# Designing a minibinder against methionine sulfoxide reductase MsrA

The target, peptide methionine sulfoxide reductase MsrA from Acidobacteriota: MRNPLAFLTLLCFGAAAACSGASAAVTIPSPVVDEARVTTKGERTAVLAGGCFWGIEAVFDHVKGVKSSVSGYSGGTQATAQYDIVSTGTTGHAESVQIVYDPSQVSYGQLLQIFFSVHDPTELNRQGPDDGTQYRTAIFYADEEQKRVAEAYIDQLNRAKVFKQRIVTQIVPLKAFYKAEDYHQDYLVHHPSQPYIVINDLPKVAYVRQQFQQLYK

The starting binder, 93 residues long: MEVPDSAVFLKDGRVVELDLDKNGELRILVRLLDGKIVRIYPDGSTEEVKPKELMEAHASIKLSPESKEKIDEVFSKGLSPKEIYEAVKEILE

This is the structural model for those sequences.
Amino acid sequence: MRNPLAFLTLLCFGAAAACSGASAAVTIPSPVVDEARVTTKGERTAVLAGGCFWGIEAVFDHVKGVKSSVSGYSGGTQATAQYDIVSTGTTGHAESVQIVYDPSQVSYGQLLQIFFSVHDPTELNRQGPDDGTQYRTAIFYADEEQKRVAEAYIDQLNRAKVFKQRIVTQIVPLKAFYKAEDYHQDYLVHHPSQPYIVINDLPKVAYVRQQFQQLYK
Amino acid sequence: MEVPDSAVFLKDGRVVELDLDKNGELRILVRLLDGKIVRIYPDGSTEEVKPKELMEAHASIKLSPESKEKIDEVFSKGLSPKEIYEAVKEILE
Repeated sequence: MRNPLAFLTLLCFGAAAACSGASAAVTIPSPVVDEARVTTKGERTAVLAGGCFWGIEAVFDHVKGVKSSVSGYSGGTQATAQYDIVSTGTTGHAESVQIVYDPSQVSYGQLLQIFFSVHDPTELNRQGPDDGTQYRTAIFYADEEQKRVAEAYIDQLNRAKVFKQRIVTQIVPLKAFYKAEDYHQDYLVHHPSQPYIVINDLPKVAYVRQQFQQLYK
Repeated sequence: MEVPDSAVFLKDGRVVELDLDKNGELRILVRLLDGKIVRIYPDGSTEEVKPKELMEAHASIKLSPESKEKIDEVFSKGLSPKEIYEAVKEILE
């Protein structure tokens, strides 16, 4: 349905809330509660869902201390962990990213800070142009420490009114992560001029480069 | 790739992407502040774009820095969608 009046109404706004729906005047604050600081090299795993996994995967490819970022599915069963089946929105799966990171270089709280900066966590069962339960915002925690940090950070962001509405991100146990088809891996790198990537995902990477300079690689 | 040659990050936070659709028609895509993506048509009508339409065949447009500044100005003037389409098309010619 085409409507010239609706577009004109939207042109009157001056303030910008970039990729995440956050107020333009407020930077996403650092987490007050975080996992314990470590100085020894190691490896930990986080699984986060913030809409289409192409852009989220690419964001975490650019974070210092992240050893790998892998697109996949969590929340459903192994039998339904295939793109065409997940795309029906009926499987319980969310498009998710598995992040393997060195906790001496980046913390779980910092990963969450970036995560909430690059998607709108107030959208229920959608993210931007993508509608469906597979595009829901979710944190799949691996242990009680991740659960505690995620709960505290969401509470911190809600109390600071960083977003215009309350955060609806689910905090649920990680039962399994299923790697998506090879075609989906590093999708942004392989398709940098594709219109969906250009308009929806490249701004997320640009935001990280600009706002998280000390963590950007 | 940081900022593609086909896009303009407008000062007000919207994102404009320009390309040619499968029929060679200029496609002006605007990501609104709420994350929705709309297309402006030559007659000035607008339509919300579904993800599958963004995946269809297209031809890229490469914008000079000067063209990007002119496009940002066009979107800052409060023009009708039809006037925006016409102005952007002139910048590309």

The site centres on a largely hydrophobic patch of the target: Pro195, Tyr196, Val198, Ile199, Leu202 and Pro203, with Gln194, Trp54, Pro129 and Asp130 alongside. The starting binder also touches the target's N-terminal segment.

Every structure and outcome here comes from computation, and none from measurement. Each candidate is built from the best design so far, called the reference, and compared with it.

## 1. R31L/L33Y

Is predicted binding gained or reduced with R31L/L33Y?

Result: Reduced. At strand position 31, leucine keeps arginine's contact with target Ile199 and adds Pro203, while loop Tyr33 only grazes target Leu10. Binder Met55 gains target Tyr196, and binder His58 leaves target Pro195. These exchanges do not clearly explain the decline. The starting design remains the reference.

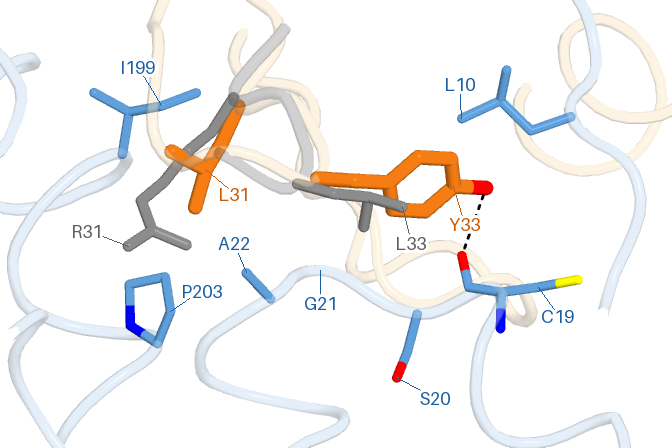
L33Y and R31L with target Leu10, Ile199 and Pro203, showing old side chains in gray, new ones in orange and target residues in blue. Dashes in these pictures mark polar contacts in a single prediction; the text counts only contacts that most of the models share.

## 2. D12M/L79S

Does D12M/L79S damage predicted binding to the target?

Result: It does, severely. Both binder residues sit in loops, Asp12 brushing target residues 13–16 and Leu79 brushing target Leu8. The candidate cannot be placed reliably, and such faint contacts leave the cause unclear.

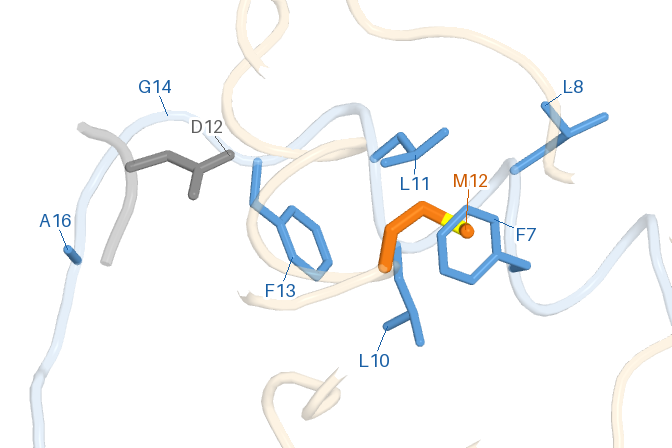
D12M laid onto the reference pose, near target Phe13, Gly14 and Ala16.

## 3. V3A/A7Y/G35P

Does the V3A/A7Y/G35P variant retain, exceed or fall short of the reference's predicted binding?

Result: It falls far short, with no dependable pose. In the reference, binder Val3 has no lasting contact, Ala7 skims target Val198, and Gly35 skims target Gly128 and Pro129. Proline in place of a strand glycine may strain the backbone, though the replacements cannot be separated.

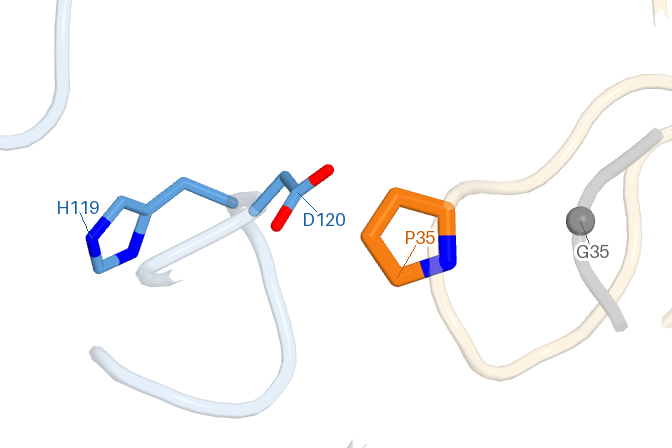
G35P with target His119 and Asp120.

## 4. S6F/R31I

Is modelled binding gained or reduced with S6F/R31I?

Result: Greatly reduced. The binder's loop Ser6 lies lightly against target Val198, and its Arg31 rests on target Ile199. Hydrophobic replacements might seem suited to such partners, yet no convincing complex emerges.

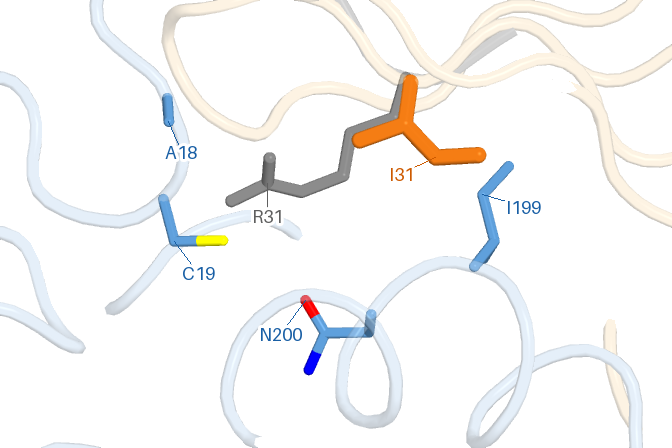
R31I laid onto the reference pose, near target Ile199 and Asn200.

## 5. E17I/L32W/S60I

Does E17I/L32W/S60I harm predicted binding?

Result: It does; binding suffers badly, and the pose becomes uncertain. In the reference, strand residue Glu17 meets target Val198 and Ile199, strand residue Leu32 meets target Leu10, and loop Ser60 grazes target Ser193. Tryptophan may be too bulky at position 32, but any of the replacements could be responsible.

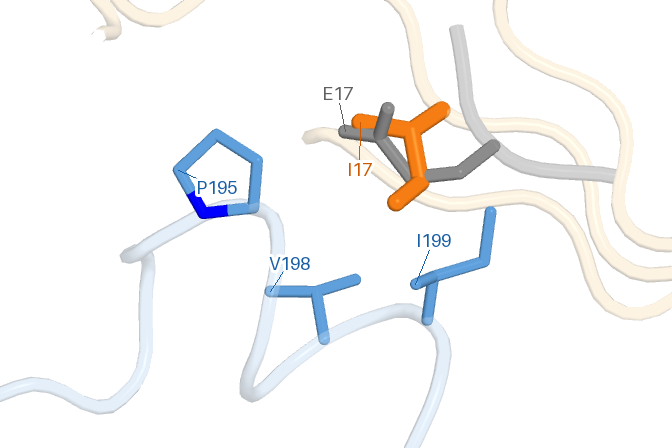
E17I with target Pro195, Val198 and Ile199.

## 6. V38F/L54R

Does V38F/L54R retain, exceed or fall short of the reference's modelled binding?

Result: It falls well short and has no reliable pose. The binder's strand Val38 normally contacts target Phe7. Its helical Leu54 lies against target Tyr196 and hydrogen-bonds through its backbone to target Gln194. Arginine plausibly brings an unwelcome charge to that hydrophobic contact, although V38F may contribute.

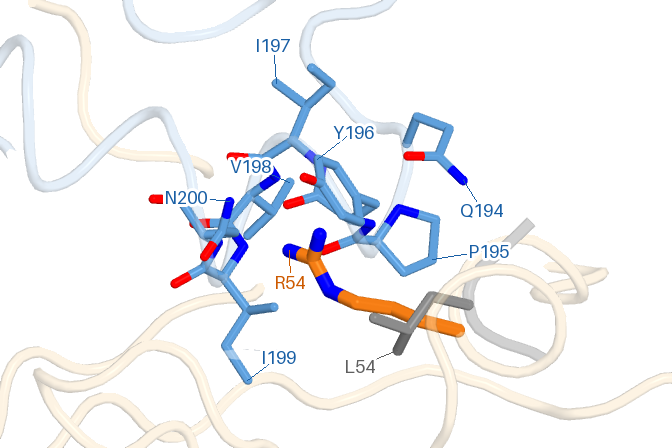
L54R laid onto the reference pose, near target Gln194, Tyr196 and Ile199.

## 7. R14M/R31L

Is predicted binding gained or reduced with R14M/R31L?

Result: Sharply reduced, with no trustworthy placement. The binder loses two strand arginines: Arg14, which brushes target Leu11, and Arg31, which lies on target Ile199. R31L still allows a pose in candidate 1, so the accompanying replacement seems to matter.

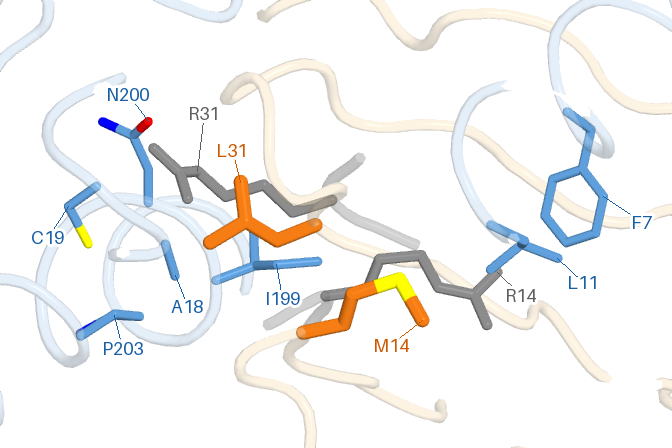
R31L and R14M with target Leu11, Ile199 and Pro203.

## 8. P4K/S80G

Does P4K/S80G damage modelled binding?

Result: It does; binding suffers. The binder's loop Pro4 sits on target Val198 and Leu202, whereas lysine meets target Ser193 instead. Gly80 gives up serine's faint contact with target Leu8, and binder His58 leaves target Pro195. A compact nonpolar ring probably suits Val198 and Leu202 better than a charged chain.

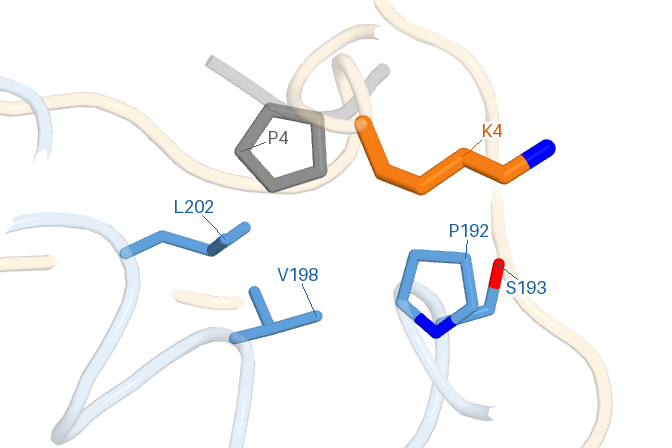
P4K with target Ser193, Val198 and Leu202.

## 9. E17A/L29V

Does E17A/L29V retain, exceed or fall short of the reference's predicted binding?

Result: It falls short. Binder Ala17 keeps target Ile199 but loses Val198, perhaps because it is too short. On the neighbouring strand, Val29 settles against target Ile199, which leucine only grazes. Binder Met55 gains target Tyr196, while binder His58 loses target Pro195.

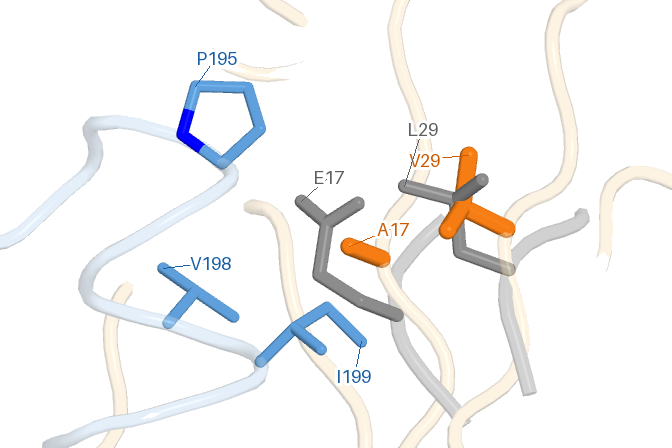
E17A and L29V with target Pro195, Val198 and Ile199.

## 10. P4V/R14Q

Is computed binding gained or reduced with P4V/R14Q?

Result: Heavily reduced, and the pose is unresolved. The replacements remove binder Pro4 from target Val198 and Leu202, and Arg14 from the edge of target Leu11. Valine is nonpolar too, so proline's rigidity may matter, though R14Q could equally be the cause.

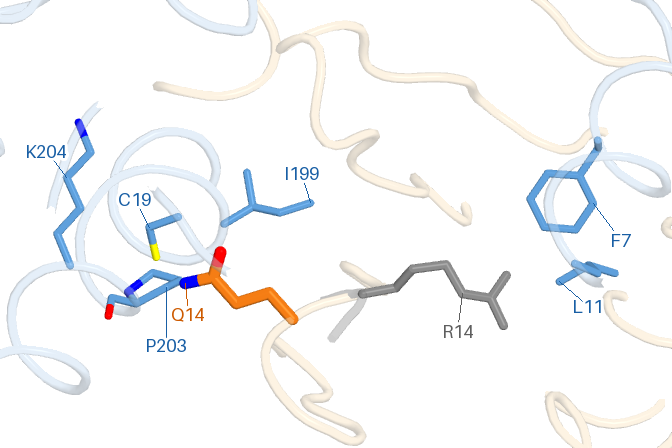
R14Q laid onto the reference pose, near target Phe7 and Leu11.

## 11. S6L/R31Y

Does S6L/R31Y weaken predicted binding?

Result: It does, greatly, leaving no credible pose. As in candidate 4, binder Ser6 near target Val198 and Arg31 on target Ile199 become more hydrophobic. Arginine may help by offering a long nonpolar stem with a water-friendly tip, but it is never replaced alone. The reference is still the starting design.

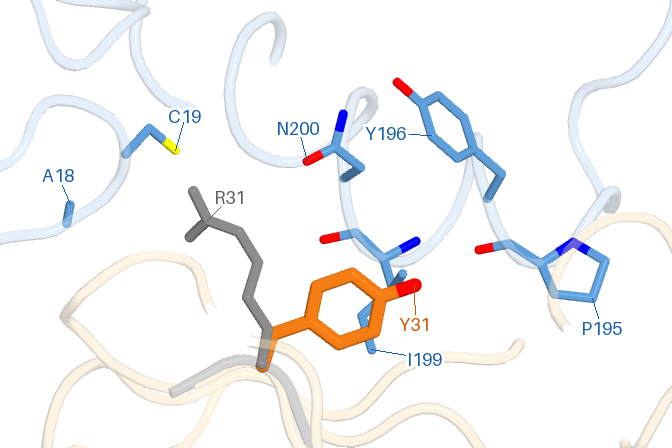
R31Y laid onto the reference pose, near target Tyr196, Ile199 and Asn200.

## 12. E17L/D34N

Does E17L/D34N retain, exceed or fall short of the reference's predicted binding?

Result: It exceeds it and becomes the reference. Binder Leu17 contacts target Pro195 and Ile199, where glutamate contacts Val198 and Ile199. At loop position 34, a faint contact moves from target Glu123 to Gly21. The pose shifts: binder Leu54 gains a backbone-to-backbone hydrogen bond with target Tyr196, and binder Met55 also reaches Tyr196.

Leucine plausibly suits this nonpolar patch, but the candidates with alanine or isoleucine here fare poorly, so shape or the accompanying replacements must also count. Binder His58 again leaves target Pro195, so that loss alone does not decide an outcome.

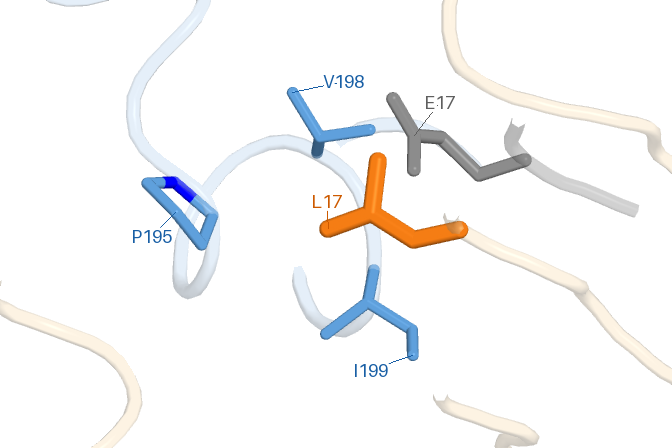
E17L with target Pro195, Val198 and Ile199.

## 13. P42A/K77S

Is predicted binding gained or reduced with P42A/K77S?

Result: Gained, and both replacements are carried forward. Neither loop position 42 nor helix position 77 of the binder holds a steady target contact, before or after, so the contacts do not explain the improvement.

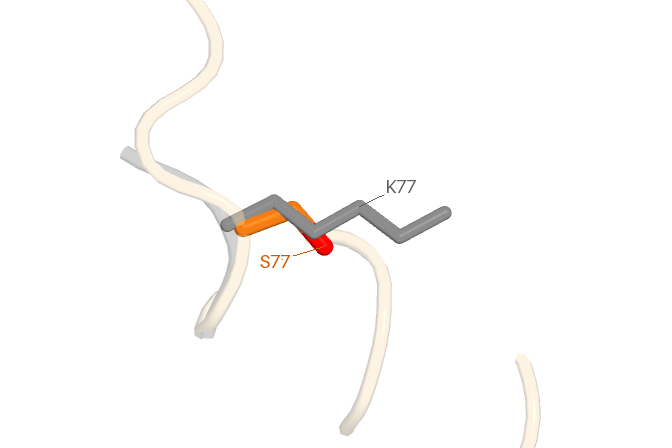
K77S with the old binder laid onto the new pose and no target residue close enough to draw.

## 14. F9R/R27F/I84A

Does F9R/R27F/I84A damage modelled binding?

Result: It does, severely, and no firm pose remains. In the reference, the binder's strand Phe9 covers target Leu202, Pro203 and Ala206, a nonpolar surface that probably suits arginine poorly. Binder Arg27 only skims target Pro195. Helical Ile84 has no steady target contact, though shrinking it might loosen the fold.

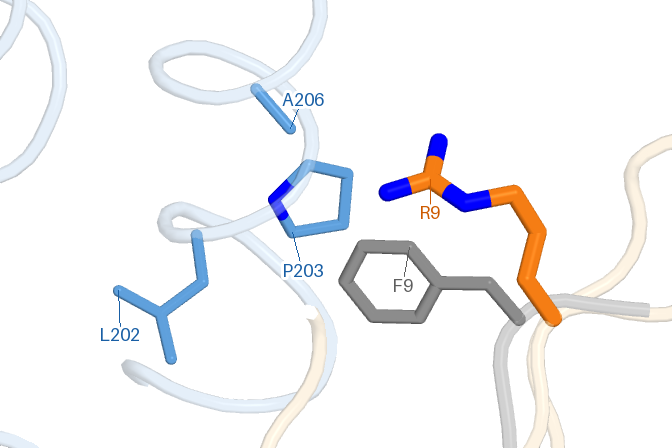
F9R with target Leu202, Pro203 and Ala206.

## 15. V15W/S45E/P51F

Does V15W/S45E/P51F retain, exceed or fall short of the reference's predicted binding?

Result: It exceeds it and becomes the reference. On the binder's second strand, Val15 touches target Ile199 and Pro203, while tryptophan spans Leu202, Pro203 and Ala206. In its first helix, Pro51 rests on target Pro129 and Asp130, while phenylalanine meets Trp54 and Tyr196 and forms a backbone-to-backbone hydrogen bond with Pro129. Unlike proline, it has an amide hydrogen to donate. Binder Glu45 gives up serine's contact with target Arg2.

As the pose shifts, binder Phe9 moves from target Pro203 and Ala206 to Cys19. Binder Arg31 gains target Pro203, and binder Ile37 gains target Asn200, while binder Leu54 loses its hydrogen bond to target Tyr196. The new aromatic rings are the likeliest contributors, though neither is tested alone.

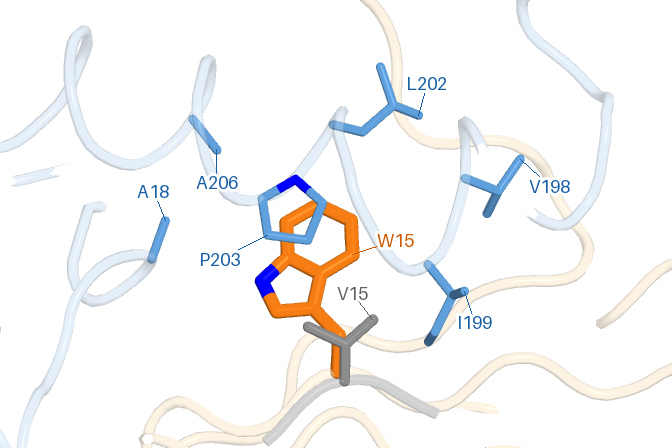
V15W with target Leu202, Pro203 and Ala206.

## 16. W15V/L54F

Is modelled binding gained or reduced with W15V/L54F?

Result: Reduced. Binder Val15 keeps only target Pro203. Phe54 retains leucine's contacts with target Pro129, Tyr196 and Ile199 and adds Pro195, but loses the hydrogen bond to Gln194. In the shifted pose, binder Phe9 returns from target Cys19 to Pro203, Leu17 loses target Val198, and Met55 loses target Gln194. Either lost coverage at 15 or extra bulk at 54 could explain the decline.

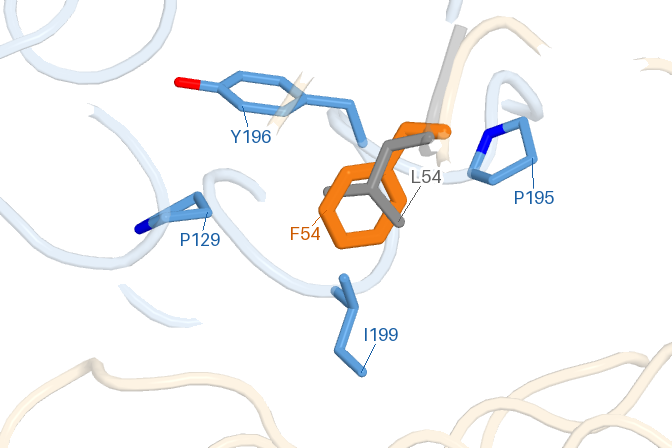
L54F with target Pro129, Pro195, Tyr196 and Ile199.

## 17. W15I/F51M

Does W15I/F51M harm predicted binding?

Result: It does; binding suffers greatly. Binder Ile15, like valine, reaches only Pro203 of tryptophan's target partners. Met51 keeps target Trp54, Tyr196 and the backbone bond to Pro129, and adds Asp130. The pose shifts, with binder Phe9 trading target Cys19 for Pro203 and Ile37 losing target Asn200. Flat rings may fit these surfaces more closely than aliphatic chains do.

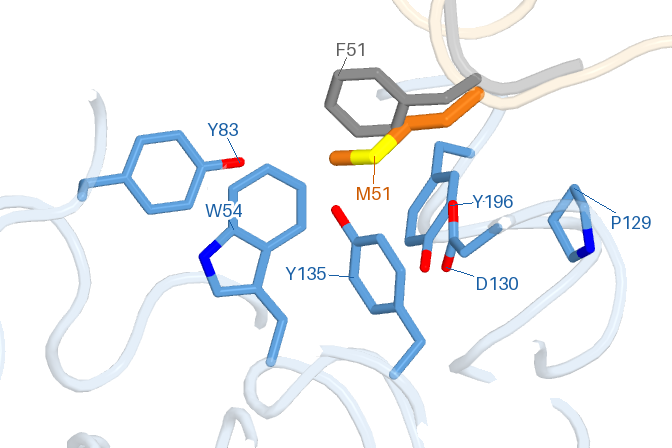
F51M with the old binder laid onto the new pose, near target Trp54, Pro129, Asp130 and Tyr196.

## 18. D12S/R27V/F51N

Does D12S/R27V/F51N retain, exceed or fall short of the reference's computed binding?

Result: It falls short. Binder position 12 has no steady contact either way, and Val27 loses arginine's light touch on target Pro195. Asn51 keeps target Tyr196 and the backbone bond to Pro129 and hydrogen-bonds to Asp130, but loses Trp54. In the shifted pose, binder Lys50 gains target Asp131 and Phe9 loses target Cys19. The polar contacts apparently do not make up for the missing ring.

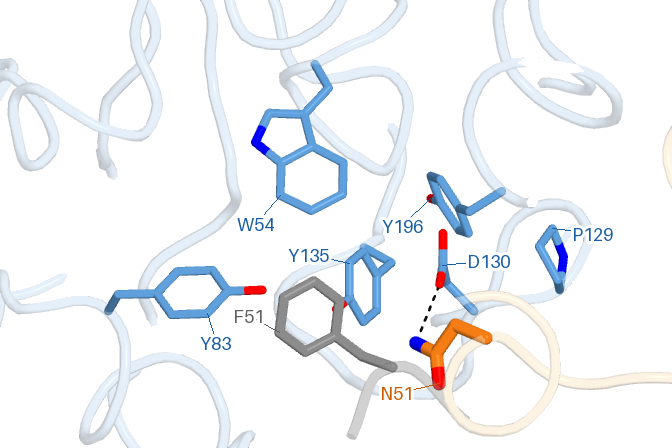
F51N with target Trp54, Pro129, Asp130 and Tyr196.

## The overall best design

Candidate 15 is the best, with a confidently modelled interface and far better predicted binding than the start. It carries V15W/E17L/D34N/P42A/S45E/P51F/K77S.

Its sequence: MEVPDSAVFLKDGRWVLLDLDKNGELRILVRLLNGKIVRIYADGETEEVKFKELMEAHASIKLSPESKEKIDEVFSSGLSPKEIYEAVKEILE

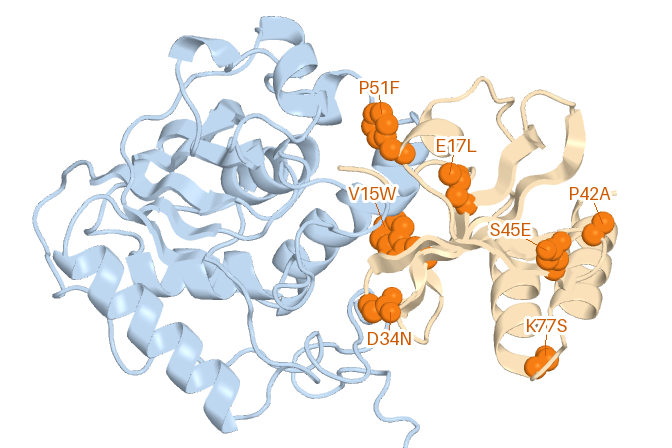
The final complex, with the target in pale blue, the binder in pale orange and side chains that differ from the start as orange spheres.

## What this target wants

The predictions favor broad hydrophobic coverage of the target from Pro195 to Ala206, though every lesson comes from combined replacements. On the binder's strands, they favor a large aromatic at 15 over target Leu202, Pro203 and Ala206, and leucine at 17 against Pro195, Val198 and Ile199. Binder Pro4, Arg31 and Ile37 complete this face.

In the binder's first helix, they favor phenylalanine at 51 against target Trp54 and Tyr196, with its backbone bonded to Pro129. Leucine is preferred at 54, and Met55 also contacts target Tyr196. At the rim, binder Glu48 and Lys50 form salt bridges with target Arg126 and Asp131 respectively, although binder Lys36 and Lys50 also lie near the like charge of Arg126.

The predictions discourage shrinking Trp15, removing the ring at 51, and placing positive charge at binder positions 4, 9 or 54. Nor do they reward hydrophobicity everywhere: every candidate that makes binder Ser6 or Arg31 more hydrophobic has weaker predicted binding.